# Mutating a minibinder against a Mycobacterium avium replication-relaxation family protein

The surface covered by the binder spanned helices, a short piece of strand and several loops of a replication-relaxation family protein from Mycobacterium avium, whose sequence here may represent a single domain. All structures and binding outcomes below are computational predictions, not experimental measurements.

Target sequence: MTTPNTGGSDRLHVVLLRLLADHHNALTTAQLRDLATEDLDRVGGVPLVNEVVYRALRTLLRRGTVRRHRSGGRHVQWSLTPSGRAAVHTESRAQ

Starting 88-residue minibinder: NFYYFNIIMSMESPKELGEFLLKFLEENDDEEEFDEVADAVSVWYRKQAKKGKGSKKAIKYIQQLGDAILDGDAEKVEKITKKIKKNQ

Predicted structure:
């Protein structure tokens, strides 16, 4: 038995992967927070904070679906790995 | 590896933390060390908020410092650290 409320973190993970797939450039944690907040806010959701988004990205990093990049004193940026791109395709097919 | 975690947990003030983070971000590109620091700052910030000491503004600056490190934003860390120093 599956409940929608237990999928809050899973929904954020799906949204973050989709956002990264939709954008050509790597995105910062704050950019992902703002984009994900807008995406989730359509259903009256609570605004996201950086820590929640960062922890979700860390989980995706551990799964090997995103990578993190920090160079030249720039902000931390995130992008999809090949595994992450495949995961987005698999999610699209399952629907 | 707990080297940075232990250093951060030993900090006594948000000023001290801000100065350390700025130096860390300027000198360090290692992903594992960054993860360790980010985790430690999150724990440190929650401990400070739990203590309930200081002004409402000081607590807000500590939260902003935590957010800035999660972005790797050295300029923001520096700006916030300067504000913390002025409000002591």
């Amino acid at each position: 038995m599956t409940t929608p409320n237990t999928g809050g973190s899973d929904r954020l993970h799906v949204v973050l992967l989709r956002l990264l797939a939709d954008h050509h450039n790597a995105l910062t944690t704050a950019q992902l927070r703002d984009l994900a907040t807008e995406d989730l806010d359509r259903v009256g959701g609570v605004p996201l904070v950086n820590e929640v988004v960062y922890r979700a990205l860390r989980t995706l990093l551990r799964r090997g679906t995103v990578r993190r990049h920090r160079s030249g004193g720039r902000h931390v940026q995130w992008s999809l790995t090949p595994s992450g791109r495949a995961a987005v395709h698999t999610e699209s097919r399952a629907q | 590896n707990f080297y940075y975690f232990n250093i951060i947990m030993s900090m006594e003030s948000p000023k001290e933390l801000g100065e350390f983070l700025l130096k860390f971000l300027e000198e360090n590109d290692d992903e594992e060390e960054f993860d360790e620091v980010a985790d430690a700052v999150s724990v440190w910030y929650r401990k400070q908020a739990k203590k309930g000491k200081g002004s409402k503004k000081a607590i807000k600056y500590i939260q902003q410092l935590g957010d800035a490190i999660l972005d790797g934003d050295a300029e923001k860390v520096e700006k916030i650290t300067k504000k913390i120093k002025k409000n002591q």

The site was largely polar and rich in arginine. The starting binder could not be placed on the target with confidence. Each mutant was built from, and compared with, the best design so far, called the parent sequence.

## Loops and neighboring helices

D30W/F34S was inferior by the score. It put a large aromatic group in a binder loop and removed one from helix 3. Neither parent nor mutant had a reliable pose, so contacts could not explain the difference.

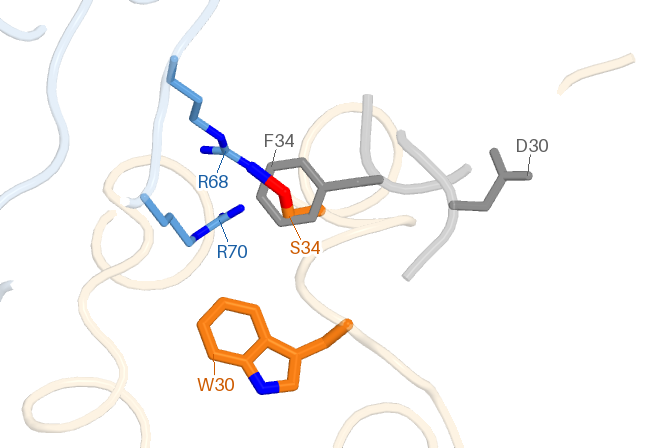
D30W and F34S near target Arg68 and Arg70, with the old binder laid onto the new pose, old side chains in gray, new ones in orange and target residues in blue. Here and below, any dashes link polar atoms that lie close in one sampled model; only those that persist from model to model count as bonds in the text.

D67E/G72P was also predicted to be damaging. It lengthened an acid in binder helix 4 and replaced a flexible loop glycine with proline. The pose remained uncertain, and the starting sequence was kept.

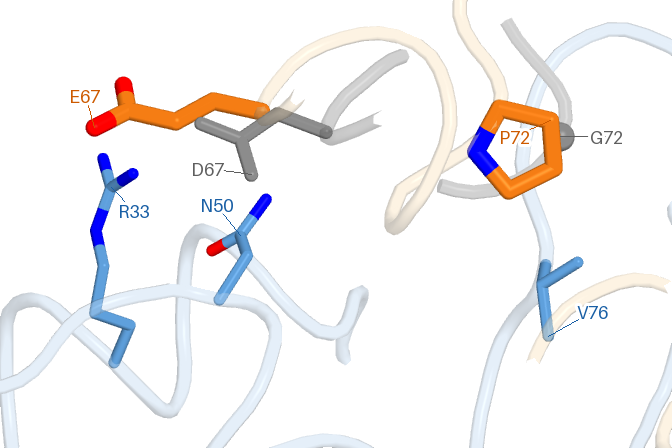
D67E and G72P with target Arg33, Asn50 and Val76.

With E31D/E75K, predicted affinity increased, and the mutant became the parent sequence. A defined pose emerged, in which Asp31 of binder helix 3 grazed target Arg68, while Lys75 in helix 5 made no lasting contact. These sparse contacts did not explain the gain, and neither mutation could be credited alone.

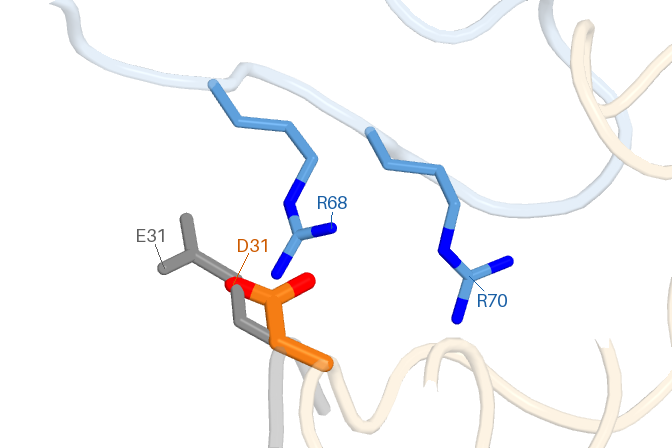
E31D with target Arg68 and Arg70.

## Binder position 71 and the face of helix 3

N28Q/D71T was predicted to destabilize the complex. In the parent, binder loop residue Asn28 had hydrogen-bonded through its backbone to target Arg70. Binder Asp71, in helix 4, had rested on target Ala30, hydrogen-bonded to its backbone and formed a backbone-to-backbone bond with target Val76. The mutant had no dependable pose.

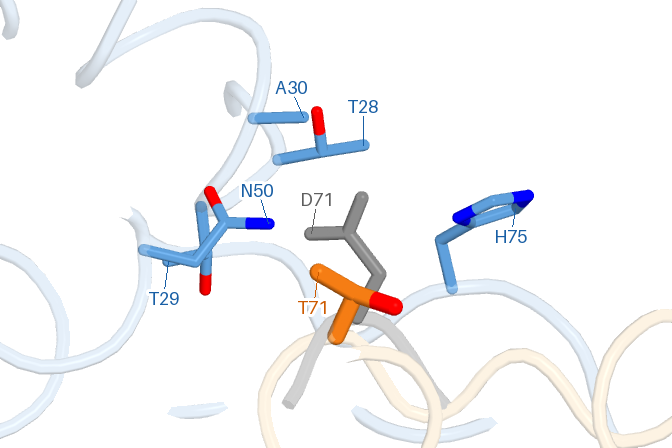
D71T with target Thr28, Thr29, Ala30, Asn50 and His75.

Predicted affinity fell sharply with F34I/D71N. The ring of binder Phe34 had lain against target Tyr54, Arg70 and Val76, a broad surface that isoleucine would cover less well. Asparagine kept the shape of binder Asp71 but lacked its charge. Either change could have cost the mutant its defined pose.

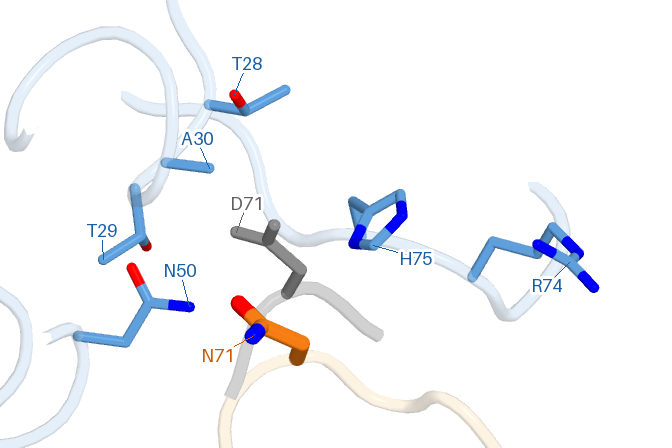
D71N with target Thr28, Thr29, Ala30, Asn50, Arg74 and His75.

A38F was inferior to the parent by the score. Binder Ala38, in helix 3, had sat against target Tyr54, and with phenylalanine the docking became uncertain. The space beside the tyrosine was probably too tight for another ring.

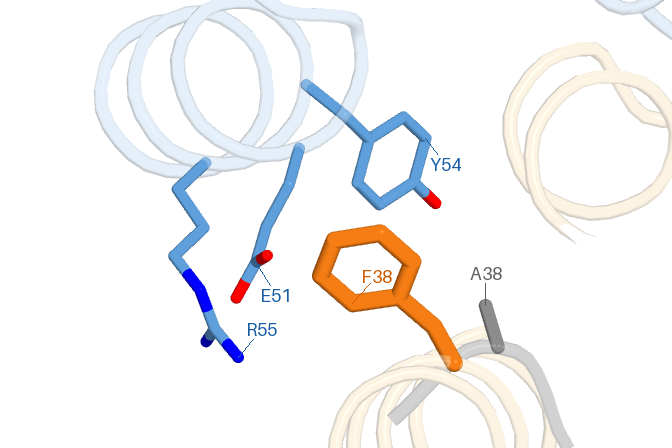
A38F with target Glu51, Tyr54 and Arg55.

For N28D/D39R, predicted affinity was lower and the pose was unresolved. Besides altering binder Asn28 next to target Arg70, this mutant reversed the charge of binder Asp39, which had formed a salt bridge with target Arg58. Repulsion between arginines was a plausible cause, though it was not isolated.

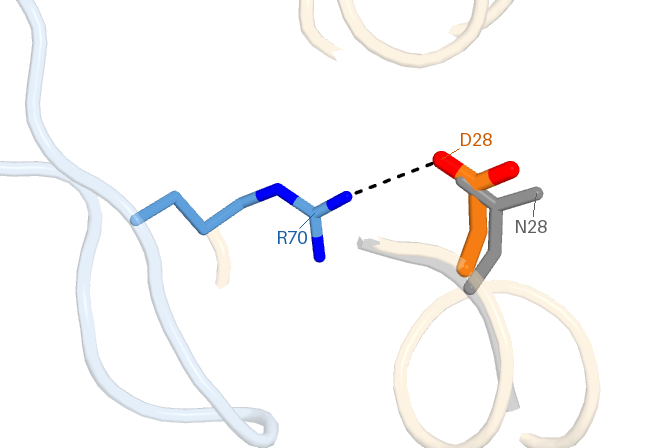
N28D with target Arg70.

S42K/R46K was predicted to be severely damaging. In helix 3, binder Ser42 had lightly contacted target Glu51 and Arg55, while binder Arg46 had paired with Glu51 despite the nearby positive charge of Arg55. A long, positive lysine at position 42 may have crowded and repelled Arg55, but the mutant gave no reliable pose in which to check.

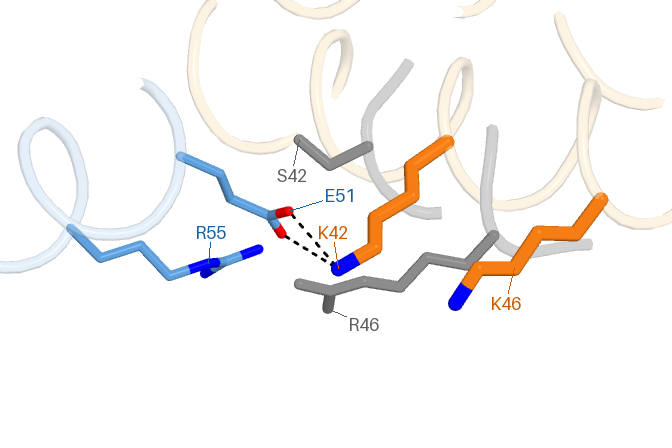
S42K and R46K with target Glu51 and Arg55.

## Around the target's Arg68–Val76 segment

G72S/A74L left predicted affinity essentially unchanged and was not carried forward. Binder Gly72 had skimmed the target loop from Gly73 to Val76, whereas Ser72 leaned on target Arg70. Binder Asp31 also gained a salt bridge with Arg70, and position 74 in helix 5 had no persistent contact before or after. The rearranged contacts brought no net benefit.

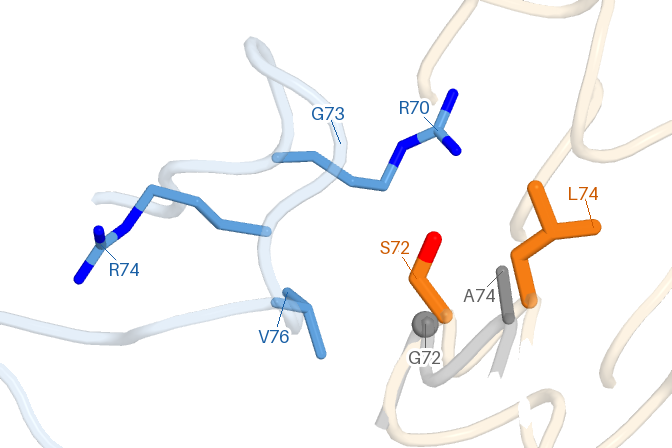
G72S and A74L with target Arg70, Gly73, Arg74 and Val76.

D29Q/D35Y was predicted to destabilize the complex strongly. Binder loop residue Asp29 had rested on target Ser71. Binder Asp35, in helix 3, had hydrogen-bonded to target Tyr54, lain against Arg58 and formed a salt bridge with Arg68. Losing that well-connected acid was the likelier reason the pose dissolved, although both mutations removed negative charge.

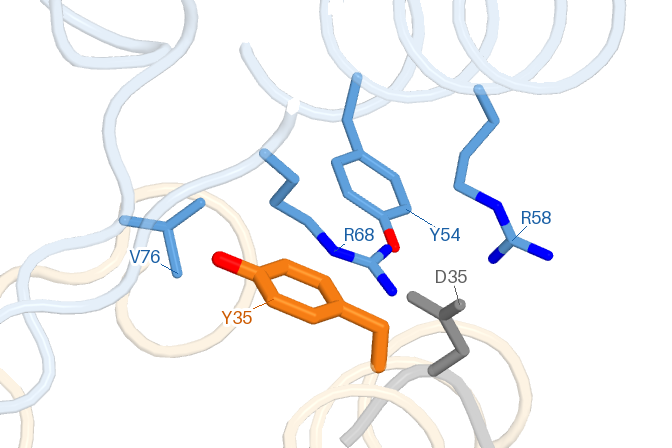
D35Y with target Tyr54, Arg58, Arg68 and Val76.

## Helix 4 and the adjoining surface

Predicted affinity decreased with D30F/L70V. Binder Asp30 had only brushed target Arg70. Binder Leu70, in helix 4, had contacted target Asn50, Glu51 and Tyr54, with a backbone hydrogen bond to Thr29. The mutant could not be docked reliably. Valine branches near the backbone and suits helices poorly, but the new phenylalanine could also have been responsible.

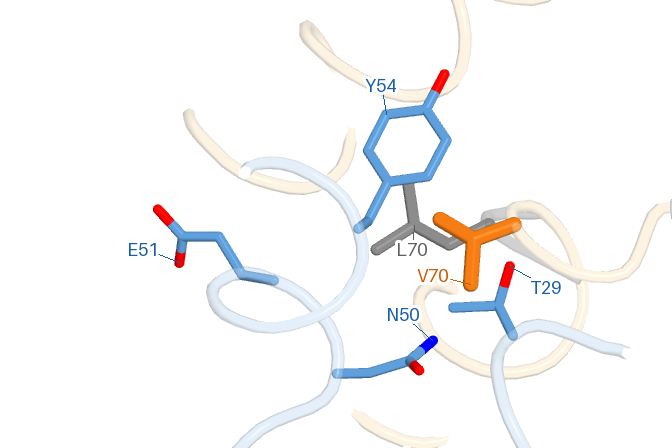
L70V with target Thr29, Asn50, Glu51 and Tyr54.

L70A was predicted to stabilize the complex and became the parent sequence. Binder Ala70 kept the backbone bond to target Thr29 and the packing against Asn50 and Tyr54, but no longer reached Glu51. Meanwhile, binder Asp67 gained packing against Asn50 and hydrogen bonds to the backbone of target Asn50 and Glu51. A small, unbranched, helix-favoring residue apparently let helix 4 settle more closely.

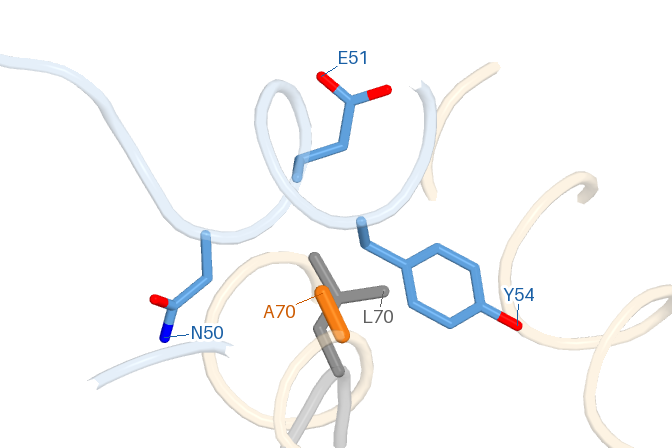
L70A with target Asn50, Glu51 and Tyr54.

D29E/A38S was predicted to be tolerated, with no clear gain, and the parent was retained. Binder position 29 stayed at the fringe of target Arg70, while Ser38 touched target Tyr54 more lightly than alanine had. Together with A38F, this suggested that position 38 accepted small side chains more readily than bulky ones.

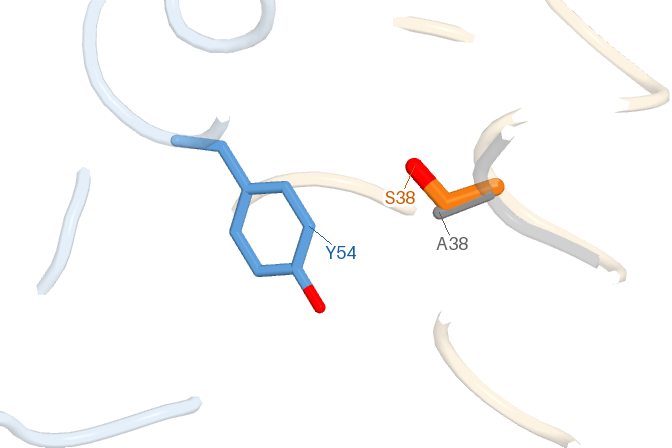
A38S with target Tyr54.

D71T alone was far inferior by the score. In this parent, binder Asp71 had hydrogen-bonded to the backbone of target Thr29 and Ala30, nestled against both and His75, and kept its backbone bond with Val76. With threonine, no trustworthy pose remained. A carboxylate is well suited to accepting hydrogen bonds from exposed backbone NH groups, a role that a neutral hydroxyl probably could not fill.

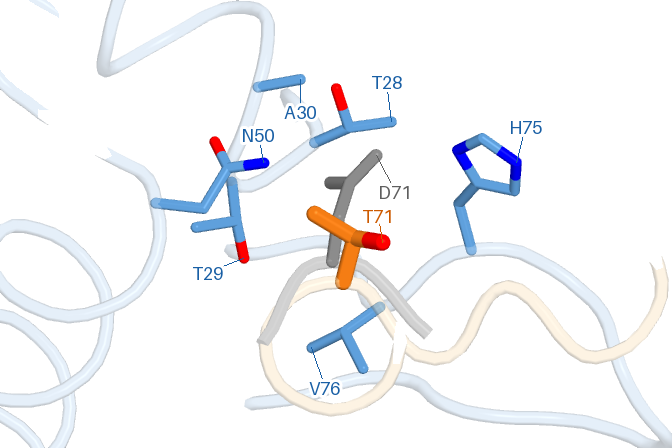
D71T with target Thr28, Thr29, Ala30, Asn50, His75 and Val76.

With D71Y, predicted affinity was again much lower. Tyrosine removed the same binder carboxylate from beside target Thr29 and Ala30, added considerable bulk, and left the docking uncertain. Threonine, tyrosine and the earlier paired asparagine all lacked negative charge, suggesting that this spot needed a compact acid.

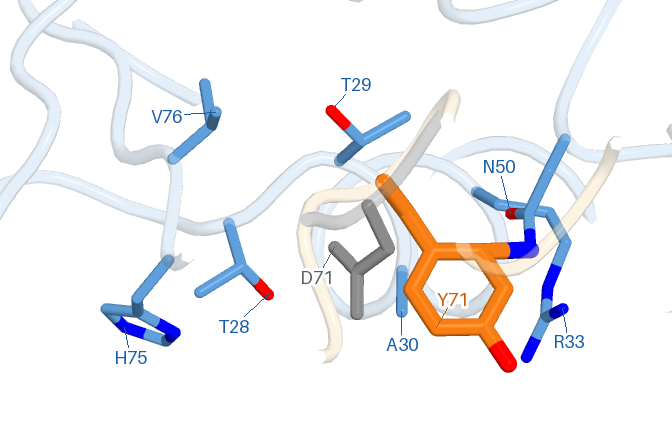
D71Y with target Thr28, Thr29, Ala30, Arg33, Asn50, His75 and Val76.

A74L was predicted to be advantageous and was carried forward. Binder Ala74 had made no sustained contact, whereas Leu74 just reached target Gly73. A little extra nonpolar cover over the loop may have helped. The same mutation had brought no gain alongside G72S, so either that partner or the earlier parent may have masked its effect.

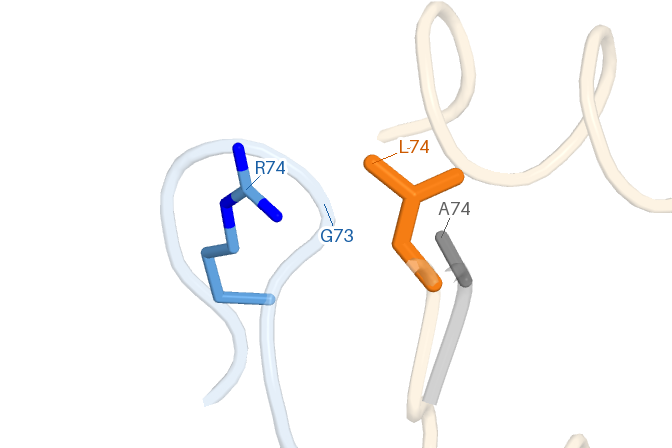
A74L with target Gly73 and Arg74.

D67E/I69M was superior by the score and became the parent sequence. Like the aspartate before it, binder Glu67 lay against target Val49 and Asn50, bonded to Asn50 through its own backbone, and hydrogen-bonded to the backbone of Asn50 and Glu51. Binder position 69 stayed clear of the target. The unchanged contacts did not explain the gain or assign it to either mutation. D67E had earlier fared poorly, but with G72P and in a parent lacking a defined pose.

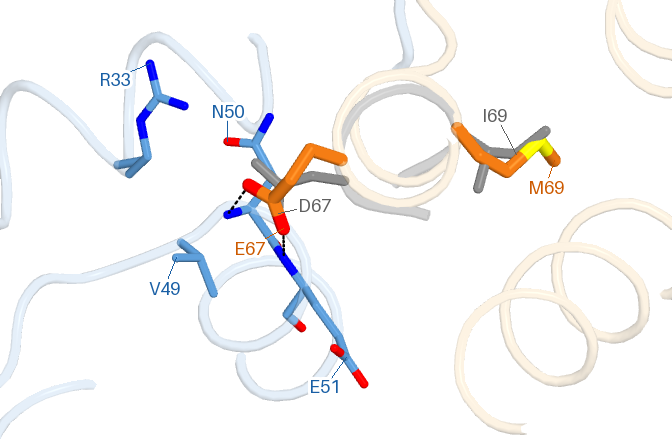
D67E and I69M with target Arg33, Val49, Asn50 and Glu51.

Predicted affinity was higher with G66Q, which was retained. Binder Gly66 had made no stable contact, but Gln66 lay against target Glu51, while the salt bridge from binder Arg46 to Glu51 disappeared. The new packing, perhaps aided by replacing glycine within a helix, apparently outweighed that loss.

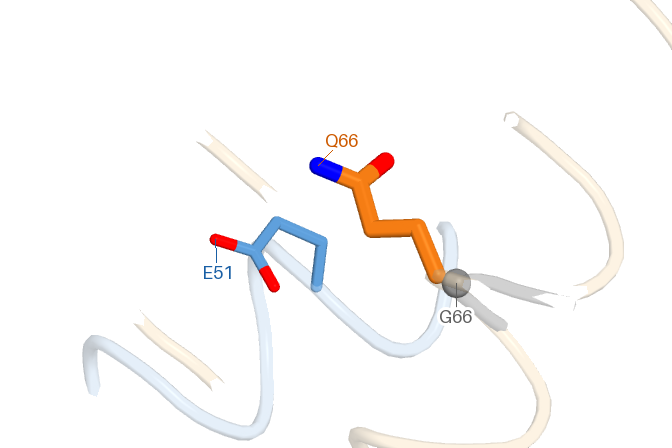
G66Q with target Glu51.

## The assembled interface

The G66Q mutant was the best design overall. It carried E31D, G66Q, D67E, I69M, L70A, A74L and E75K, was far superior to the start by the score, and had a confidently predicted interface.

Final sequence: NFYYFNIIMSMESPKELGEFLLKFLEENDDDEEFDEVADAVSVWYRKQAKKGKGSKKAIKYIQQLQEAMADGDLKKVEKITKKIKKNQ

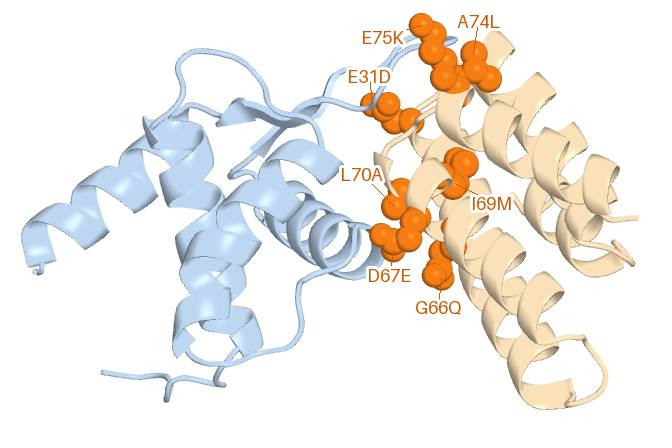
The whole final complex, with the target in pale blue, the binder in pale orange and side chains that differ from the start as orange spheres.

The predictions favored acids in two roles. On binder helix 4, Asp71 and Glu67 hydrogen-bonded to target backbone, at Thr29–Ala30 and Asn50–Glu51 respectively. Position 71 had the clearest requirement, for aspartate, while position 67 made its contacts with either acid. On binder helix 3, Asp31, Asp35 and Asp39 formed salt bridges, the first with target Arg68, the second with Arg58 and Arg68, and the third with Arg58.

Around target Tyr54, the favored arrangement was the aromatic binder Phe34 with small residues at positions 38 and 70, notably alanine at 70. Neutral, polar binder Ser42 and Gln66 met target Glu51. Binder Leu25, Asn28, Asp73 and Leu74 held the target loop from Arg70 to His75.

The predictions argued against bulk at binder position 38 and against losing the acid at 71. With less certainty, because the mutations came in pairs, they also disfavored removing the ring at 34, replacing the acids at 35 or 39, and placing lysine at 42 on this arginine-rich surface.